Researcher: The target is a CHC2-type zinc finger domain-containing protein from a Gammaproteobacteria bacterium, and the binder is a nanobody.

Target sequence: MSLAPIPQEFINELLARVDIVQLIDARVPLRKKGKNYIACCPFHAEKTPSFTVTPEKQFYYCFGCSVGGNALSFLMEYEKLSFVEAVYTSSATSKTSRI

Starting design: QVQLQESGGGLVQAGGSLRLSCAASGGTSGIDVMGWFRQAPGKEREFVAASNKSAGITYYADSVRGRFTISRDNAKNTVYLEMNSLKPEDTAVYYCAAANFLTSRFKDESSYDFWGQGTQVTVSS

How does the nanobody sit?

Modeller: Every structure and every effect on binding here comes from a model, with no assay behind it. Numbering is sequential along each chain, with no antibody scheme. The binder's CDR2 lies on the target's strands: Asn52, Ala55, Ile57 and Tyr59 all touch target Phe59, with Ile57 also reaching Lys57 and Tyr59 reaching Tyr61.

In CDR3, Phe101 meets the target's Leu3 and Ile11 and makes a backbone hydrogen bond to Asn70, while Leu102 rests against Leu3, Met76 and Phe83. Binder Ser104 hydrogen-bonds to target Gly68 and Glu77, and Arg105 forms a salt bridge with that glutamate. Binder Phe106 covers target Phe59 and Gly68, and Lys107 touches Ser66. This design is the reference until a mutant improves on it.

Researcher: What happens in CDR2 with phenylalanine in place of Ile57 and tryptophan in place of Tyr59?

Modeller: Predicted affinity increases, and this mutant becomes the reference. Position 57 trades the target's Lys57 for Tyr61 while keeping Phe59, and the tryptophan touches Tyr61 without the tyrosine's Phe59 contact. Broad rings probably suit this aromatic surface, though neither mutation can take the credit alone.

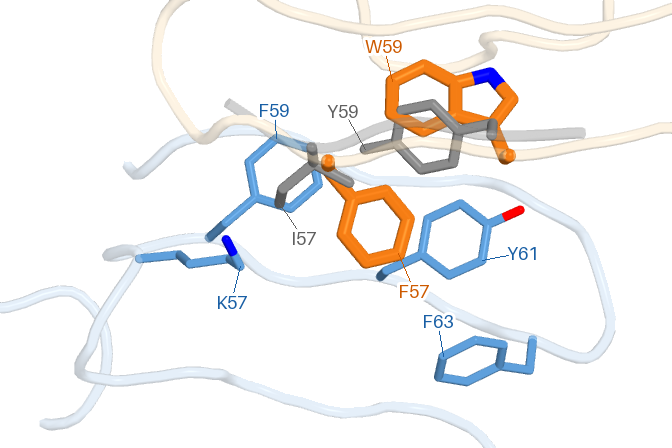
Phenylalanine for Ile57 and tryptophan for Tyr59 beside target Lys57, Phe59 and Tyr61, with old side chains gray, new ones orange and target residues blue. Only one of the repeated predictions is pictured each time, with dashes for its possible hydrogen bonds; the discussion ignores those that don't recur across predictions.

Researcher: What about glycine in place of Phe57, with isoleucine in place of Phe101 in CDR3?

Modeller: Predicted affinity decreases sharply, and the model cannot place the binder reliably. In the reference, Phe57 lies against the target's Phe59 and Tyr61, and Phe101 against its Gln8 and Ile11. Removing both rings plausibly loosens two separate patches.

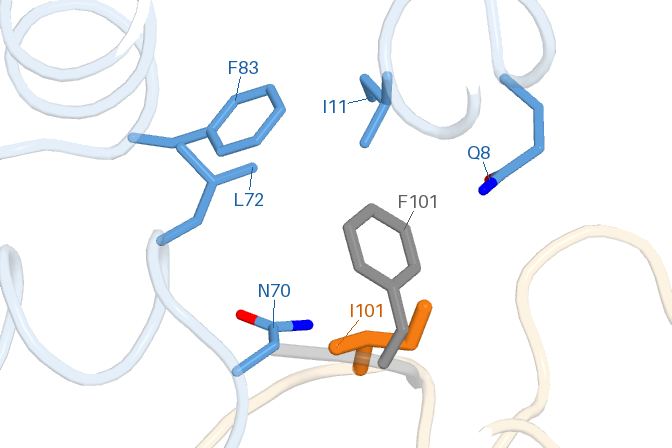
Isoleucine for Phe101, laid onto the reference pose, near target Gln8, Ile11 and Asn70.

Researcher: And valine in place of Phe101, with serine in place of Phe106?

Modeller: There is a large decrease in predicted affinity, with no dependable pose. Besides shrinking position 101, this removes the ring covering target Phe59, Tyr61 and Gly68. Lost nonpolar surface is a likely cause, but each mutation's share is unknown.

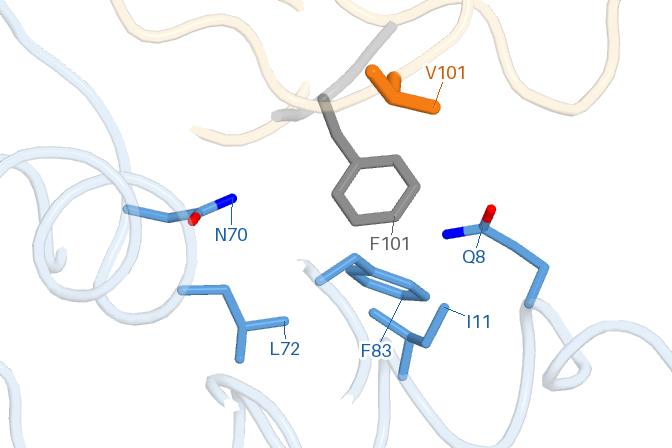
Valine for Phe101, laid onto the reference pose, near target Ile11, Leu72 and Phe83.

Researcher: How does phenylalanine in place of Leu102 fare?

Modeller: Predicted affinity decreases. Leucine fits among the target's helical Leu72, Met76 and Phe83, whereas the ring keeps only the latter two. Binder Phe106 also loses target Tyr61. Both side chains are hydrophobic, so shape seems to matter here.

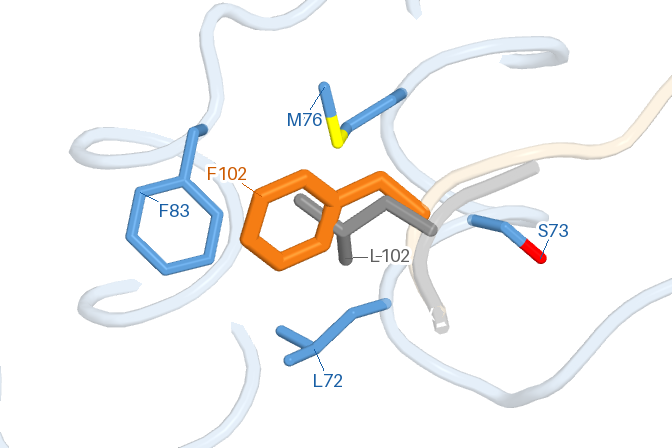
Phenylalanine for Leu102 among target Leu72, Met76 and Phe83.

Researcher: In CDR1, what does arginine in place of Gly30 do?

Modeller: It increases predicted affinity, so the reference now carries Arg30. Glycine only grazes the target's Gln8. Arginine lies along that residue and hydrogen-bonds both to it and to the backbone of target Ile6. Its reach and hydrogen-bond donors apparently outweigh a lost contact between binder Leu102 and target Leu72.

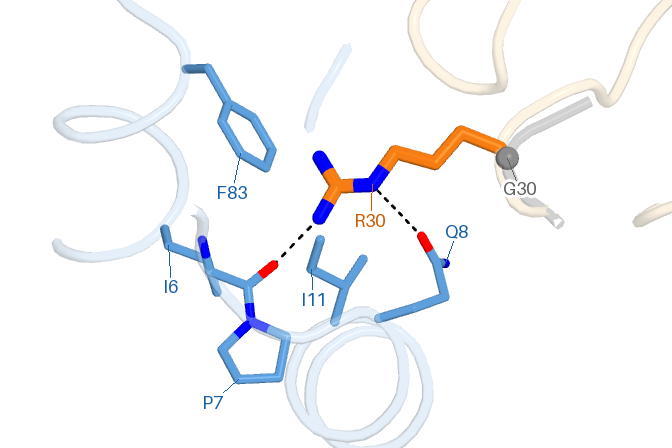
Arginine for Gly30 beside target Ile6, Pro7 and Gln8.

Researcher: What comes of proline in place of Phe57?

Modeller: A steep decrease in predicted affinity, and the binder's position becomes uncertain. In this reference, Phe57 spans the target's Phe59, Tyr61 and Phe63. Proline offers much less surface and constrains the backbone, and either could explain the result.

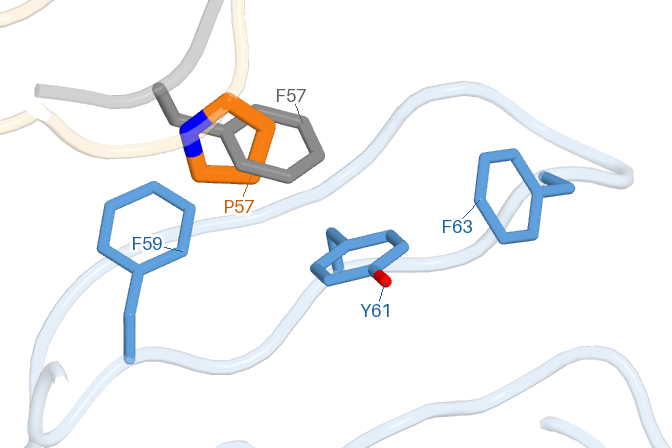
Proline for Phe57 beside target Phe59, Tyr61 and Phe63.

Researcher: Suppose we have serine in place of Asn52 and arginine in place of Phe57?

Modeller: Predicted affinity decreases greatly, and no convincing pose emerges. Asn52 only brushes target Phe59, so the more obvious loss is the ring at 57. A charged, flexible side chain may suit that aromatic cluster poorly, although the serine could contribute too.

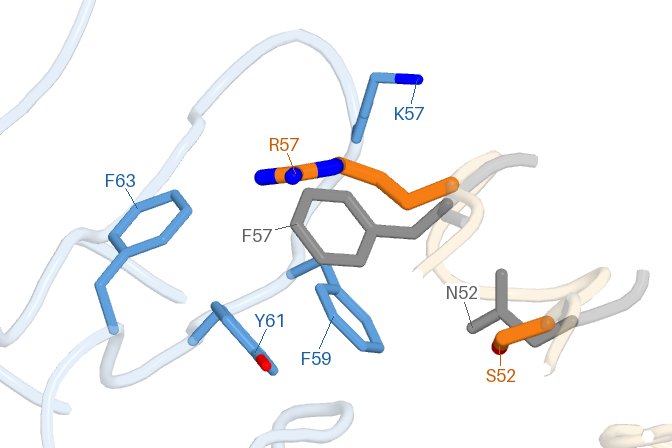
Arginine for Phe57 and serine for Asn52, laid onto the reference pose, near target Phe59, Tyr61 and Phe63.

Researcher: How about phenylalanine in place of Ser29 in CDR1, and proline in place of Phe106?

Modeller: This pair decreases predicted affinity by a wide margin and leaves the docking unresolved. Ser29 has no consistent partner on the target, while Phe106 contacts its Phe59, Tyr61 and Gly68. Without a pose, the contacts cannot say which mutation is responsible.

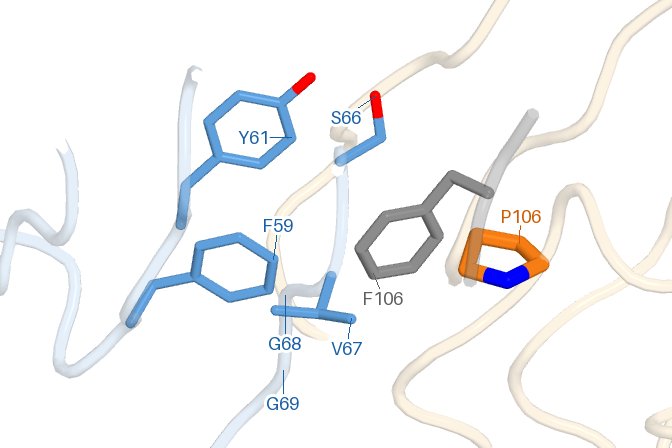
Proline for Phe106 near target Phe59, Tyr61 and Gly68.

Researcher: And lysine in place of Leu102, with arginine in place of Lys107?

Modeller: Predicted affinity decreases heavily, again without a trustworthy pose. Position 107, next to target Ser66, keeps its positive charge. Position 102 gains a charge where leucine meets the target's nonpolar Met76 and Phe83, which makes it the likelier problem.

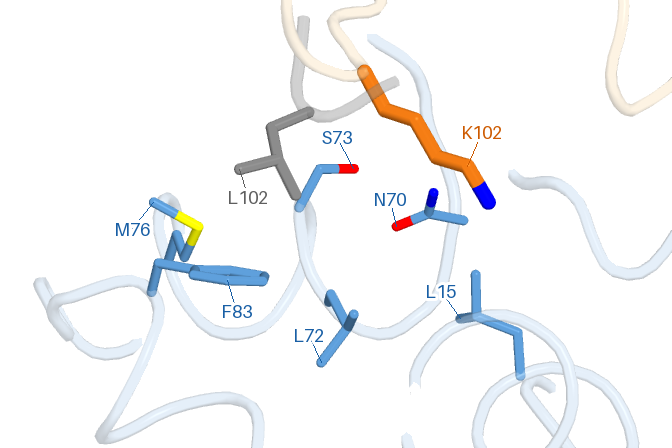
Lysine for Leu102, laid onto the reference pose, near target Leu72, Met76 and Phe83.

Researcher: What about isoleucine in place of Ser104, with proline in place of Phe106?

Modeller: Predicted affinity increases, and both mutations enter the reference. Isoleucine gives up serine's hydrogen bond to target Glu77, but still packs against it, keeps the backbone bond to Gly68 and adds contact with Val67. Proline loses the ring's contacts and just skims target Ser66.

CDR2 adjusts as well. Binder Trp59 exchanges a hydrogen bond to target Tyr61 for one to the Ser66 backbone and rests against that serine, while binder Ala55 loses a backbone bond to target Lys57. The gain may come from this combined repacking. Evidently Phe106 is replaceable in this setting.

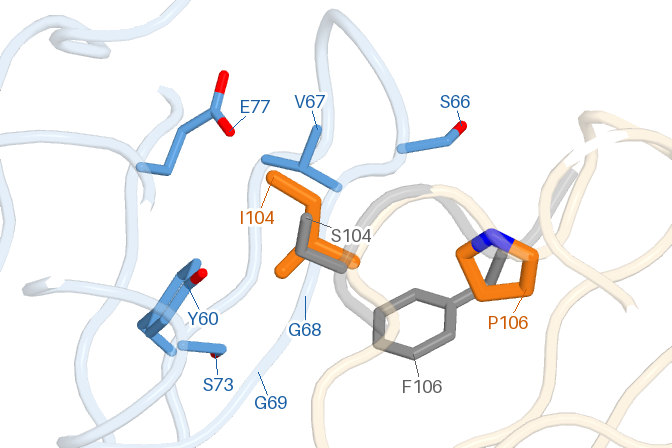
Isoleucine for Ser104 and proline for Phe106 near target Ser66, Val67, Gly68 and Glu77.

Researcher: What follows from lysine in place of Asn52 and leucine in place of Phe57?

Modeller: Predicted affinity decreases substantially. Lysine touches target Phe59 more than asparagine does, and leucine retains Phe59 and Tyr61. Binder Ile104 even gains packing against target Gly68. However, binder Trp59 loses target Phe59, and binder Phe101 loses its bond to Asn70. Keeping the same neighbours apparently does not guarantee the same fit.

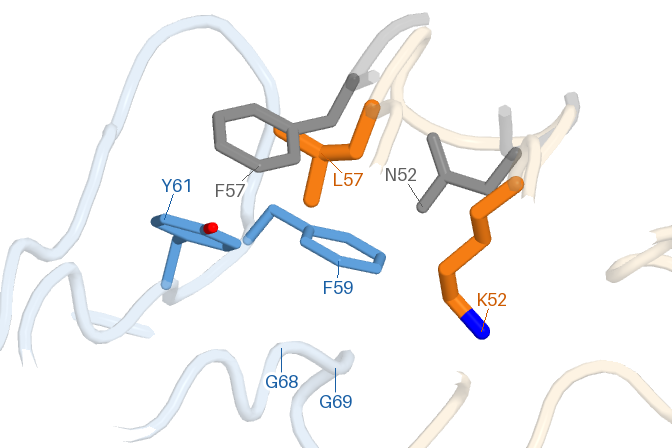
Leucine for Phe57 and lysine for Asn52 beside target Phe59 and Tyr61.

Researcher: And lysine in place of Ser29, with glycine in place of Leu102?

Modeller: The decrease in predicted affinity is large. Position 29 only grazes target Gln8 either way. Glycine scarcely reaches the target's Ser73 and Met76, whereas leucine sits against Met76 and Phe83. Binder Phe101 also loses target Ile11 and Asn70. Binder Ser54, Trp59 and Ile104 pick up contacts, but these seemingly cannot offset the vacated hydrophobic patch.

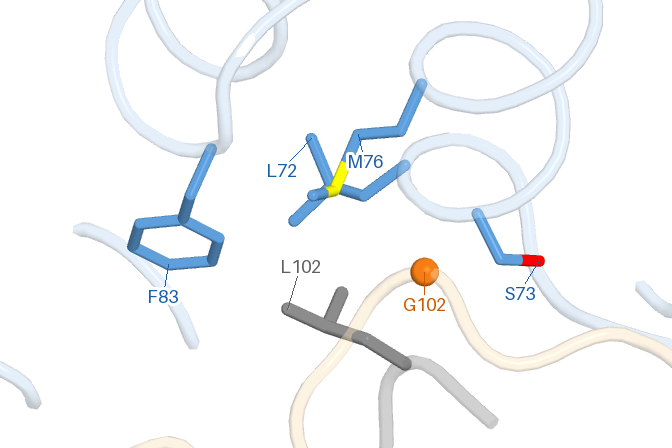
Glycine for Leu102 near target Ser73, Met76 and Phe83.

Researcher: How does leucine in place of Phe57 fare with isoleucine in place of Arg105?

Modeller: Predicted affinity decreases markedly, and the model finds no secure placement. The reference's Arg105 lies against target Val67 and pairs with Glu77, and isoleucine cannot form that salt bridge. The ring facing target Phe59 and Tyr61 goes too, so the causes are entangled.

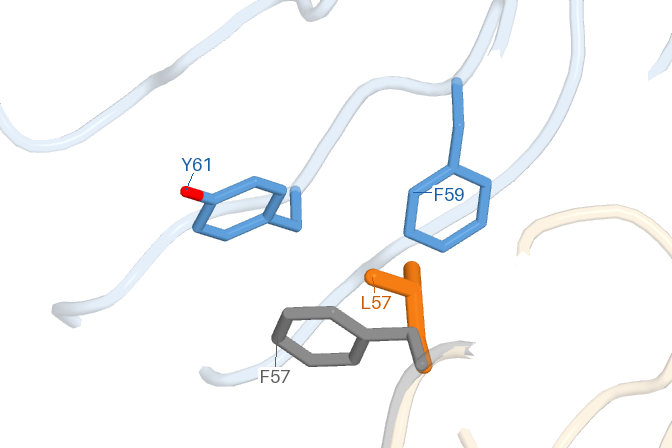
Leucine for Phe57, laid onto the reference pose, beside target Phe59 and Tyr61.

Researcher: What if we put tyrosine in place of Trp59 and serine in place of Ile104?

Modeller: Restoring these starting residues decreases predicted affinity sharply. Tyrosine touches target Tyr61 but lacks tryptophan's packing against Phe59 and Ser66 and its hydrogen bond to the Ser66 backbone. Serine keeps the Gly68 bond and regains one to Glu77, but loses Val67. With Pro106 present, the larger side chains seem valuable, at least as a pair.

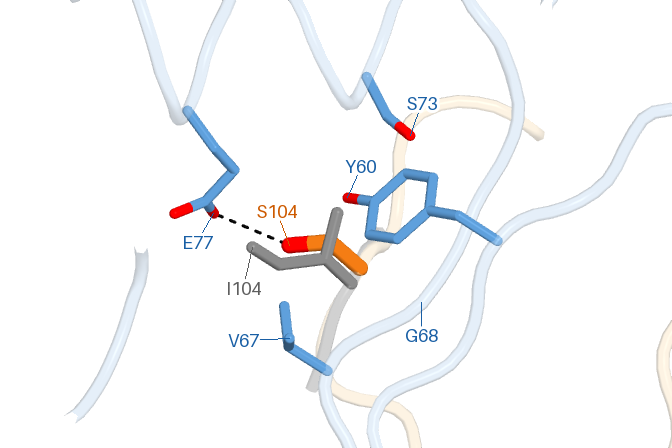
Serine for Ile104 near target Val67, Gly68 and Glu77.

Researcher: What does glycine in place of Ala55 do?

Modeller: Predicted affinity decreases greatly, with no reliable pose. Alanine rests against target Phe59, and only its methyl group is removed. That small contact hardly explains so large an effect, so glycine may also make CDR2 too flexible.

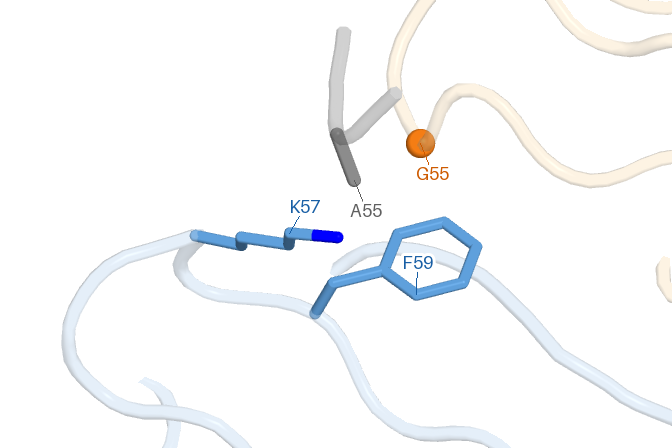
Glycine for Ala55 beside target Lys57 and Phe59.

Researcher: And valine in place of Phe101, on its own?

Modeller: That decreases predicted affinity. Valine keeps target Ile11 and the backbone bond to Asn70, but no longer reaches Phe83. Binder Arg30 also loses its hydrogen bond to target Gln8. The ring's ability to bridge Ile11 and Phe83 appears useful.

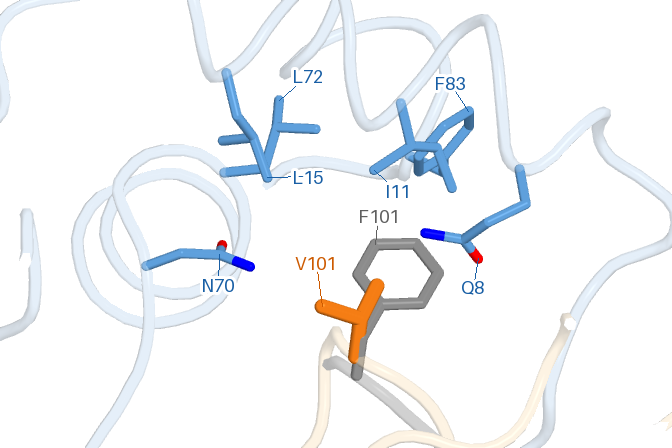
Valine for Phe101 near target Ile11, Asn70 and Phe83.

Researcher: What about threonine in place of Phe101?

Modeller: Here predicted affinity decreases steeply. Threonine keeps the backbone bond to target Asn70 and adds another hydrogen bond to it, but loses both Ile11 and Phe83. Binder Arg30 again loses its bond to target Gln8. Threonine is about the size of valine, so its poorer result suggests this site prefers nonpolar contact to an extra hydrogen bond.

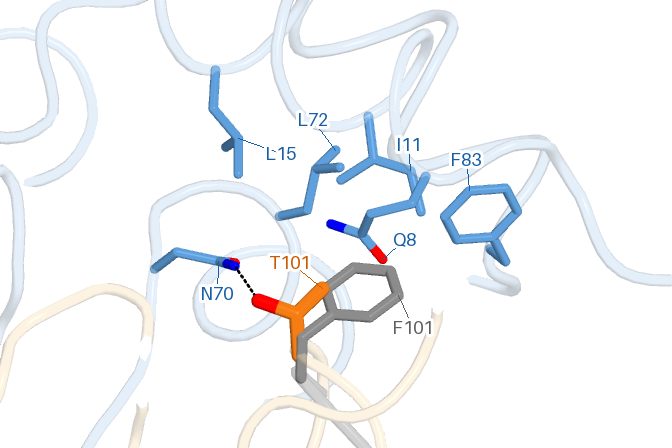
Threonine for Phe101 near target Ile11, Asn70 and Phe83.

Researcher: And phenylalanine in place of Asn52, with leucine in place of Arg105?

Modeller: A large decrease in predicted affinity follows, and the pose is uncertain. A bulky ring replaces a residue that hardly touches target Phe59, and leucine removes the charge that pairs with target Glu77. Both mutants lacking Arg105 fare badly, which hints that the salt bridge matters, but each carries another mutation.

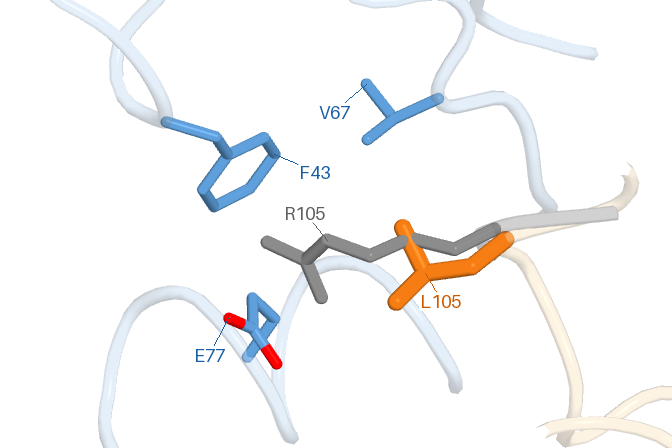
Leucine for Arg105, laid onto the reference pose, near target Phe43, Val67 and Glu77.

Researcher: Which design comes out best overall?

Modeller: The reference carrying Arg30, Phe57, Trp59, Ile104 and Pro106. Its predicted affinity is far higher than the starting design's, and its interface is modelled with confidence.

Final design: QVQLQESGGGLVQAGGSLRLSCAASGGTSRIDVMGWFRQAPGKEREFVAASNKSAGFTWYADSVRGRFTISRDNAKNTVYLEMNSLKPEDTAVYYCAAANFLTIRPKDESSYDFWGQGTQVTVSS

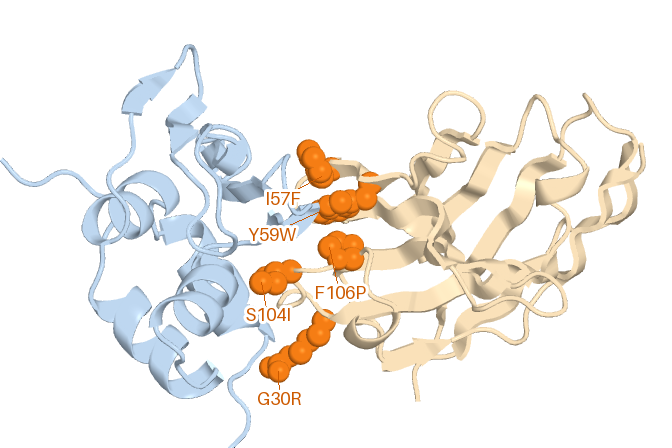
The final complex, with the target pale blue, the binder pale orange and side chains that differ from the start as orange spheres.

Researcher: So what does this target want from a binder?

Modeller: On the target's strands, the predictions favor aromatic side chains: binder Phe57 against Phe59 and Tyr61, and binder Trp59 against Phe59 and Ser66, supported by the small Ala55. On the helices, they favor a ring at binder position 101, bridging Ile11 and Phe83, and leucine at 102, against Met76 and Phe83. Binder Ile104, paired with Pro106, covers target Val67.

Polar contacts complete the interface. Binder Arg30 bonds to target Ile6 and Gln8, Arg105 to Glu77 and Lys107 to Ser66, while the backbones of binder residues 101 and 104 bond to Asn70 and Gly68.

The predictions argue against glycine at binder position 55, proline at 57, smaller or polar residues at 101 and phenylalanine at 102. Less certainly, because those mutations come in pairs, they disfavor other non-aromatic residues at 57, glycine or a charge at 102, and removing the charge at 105.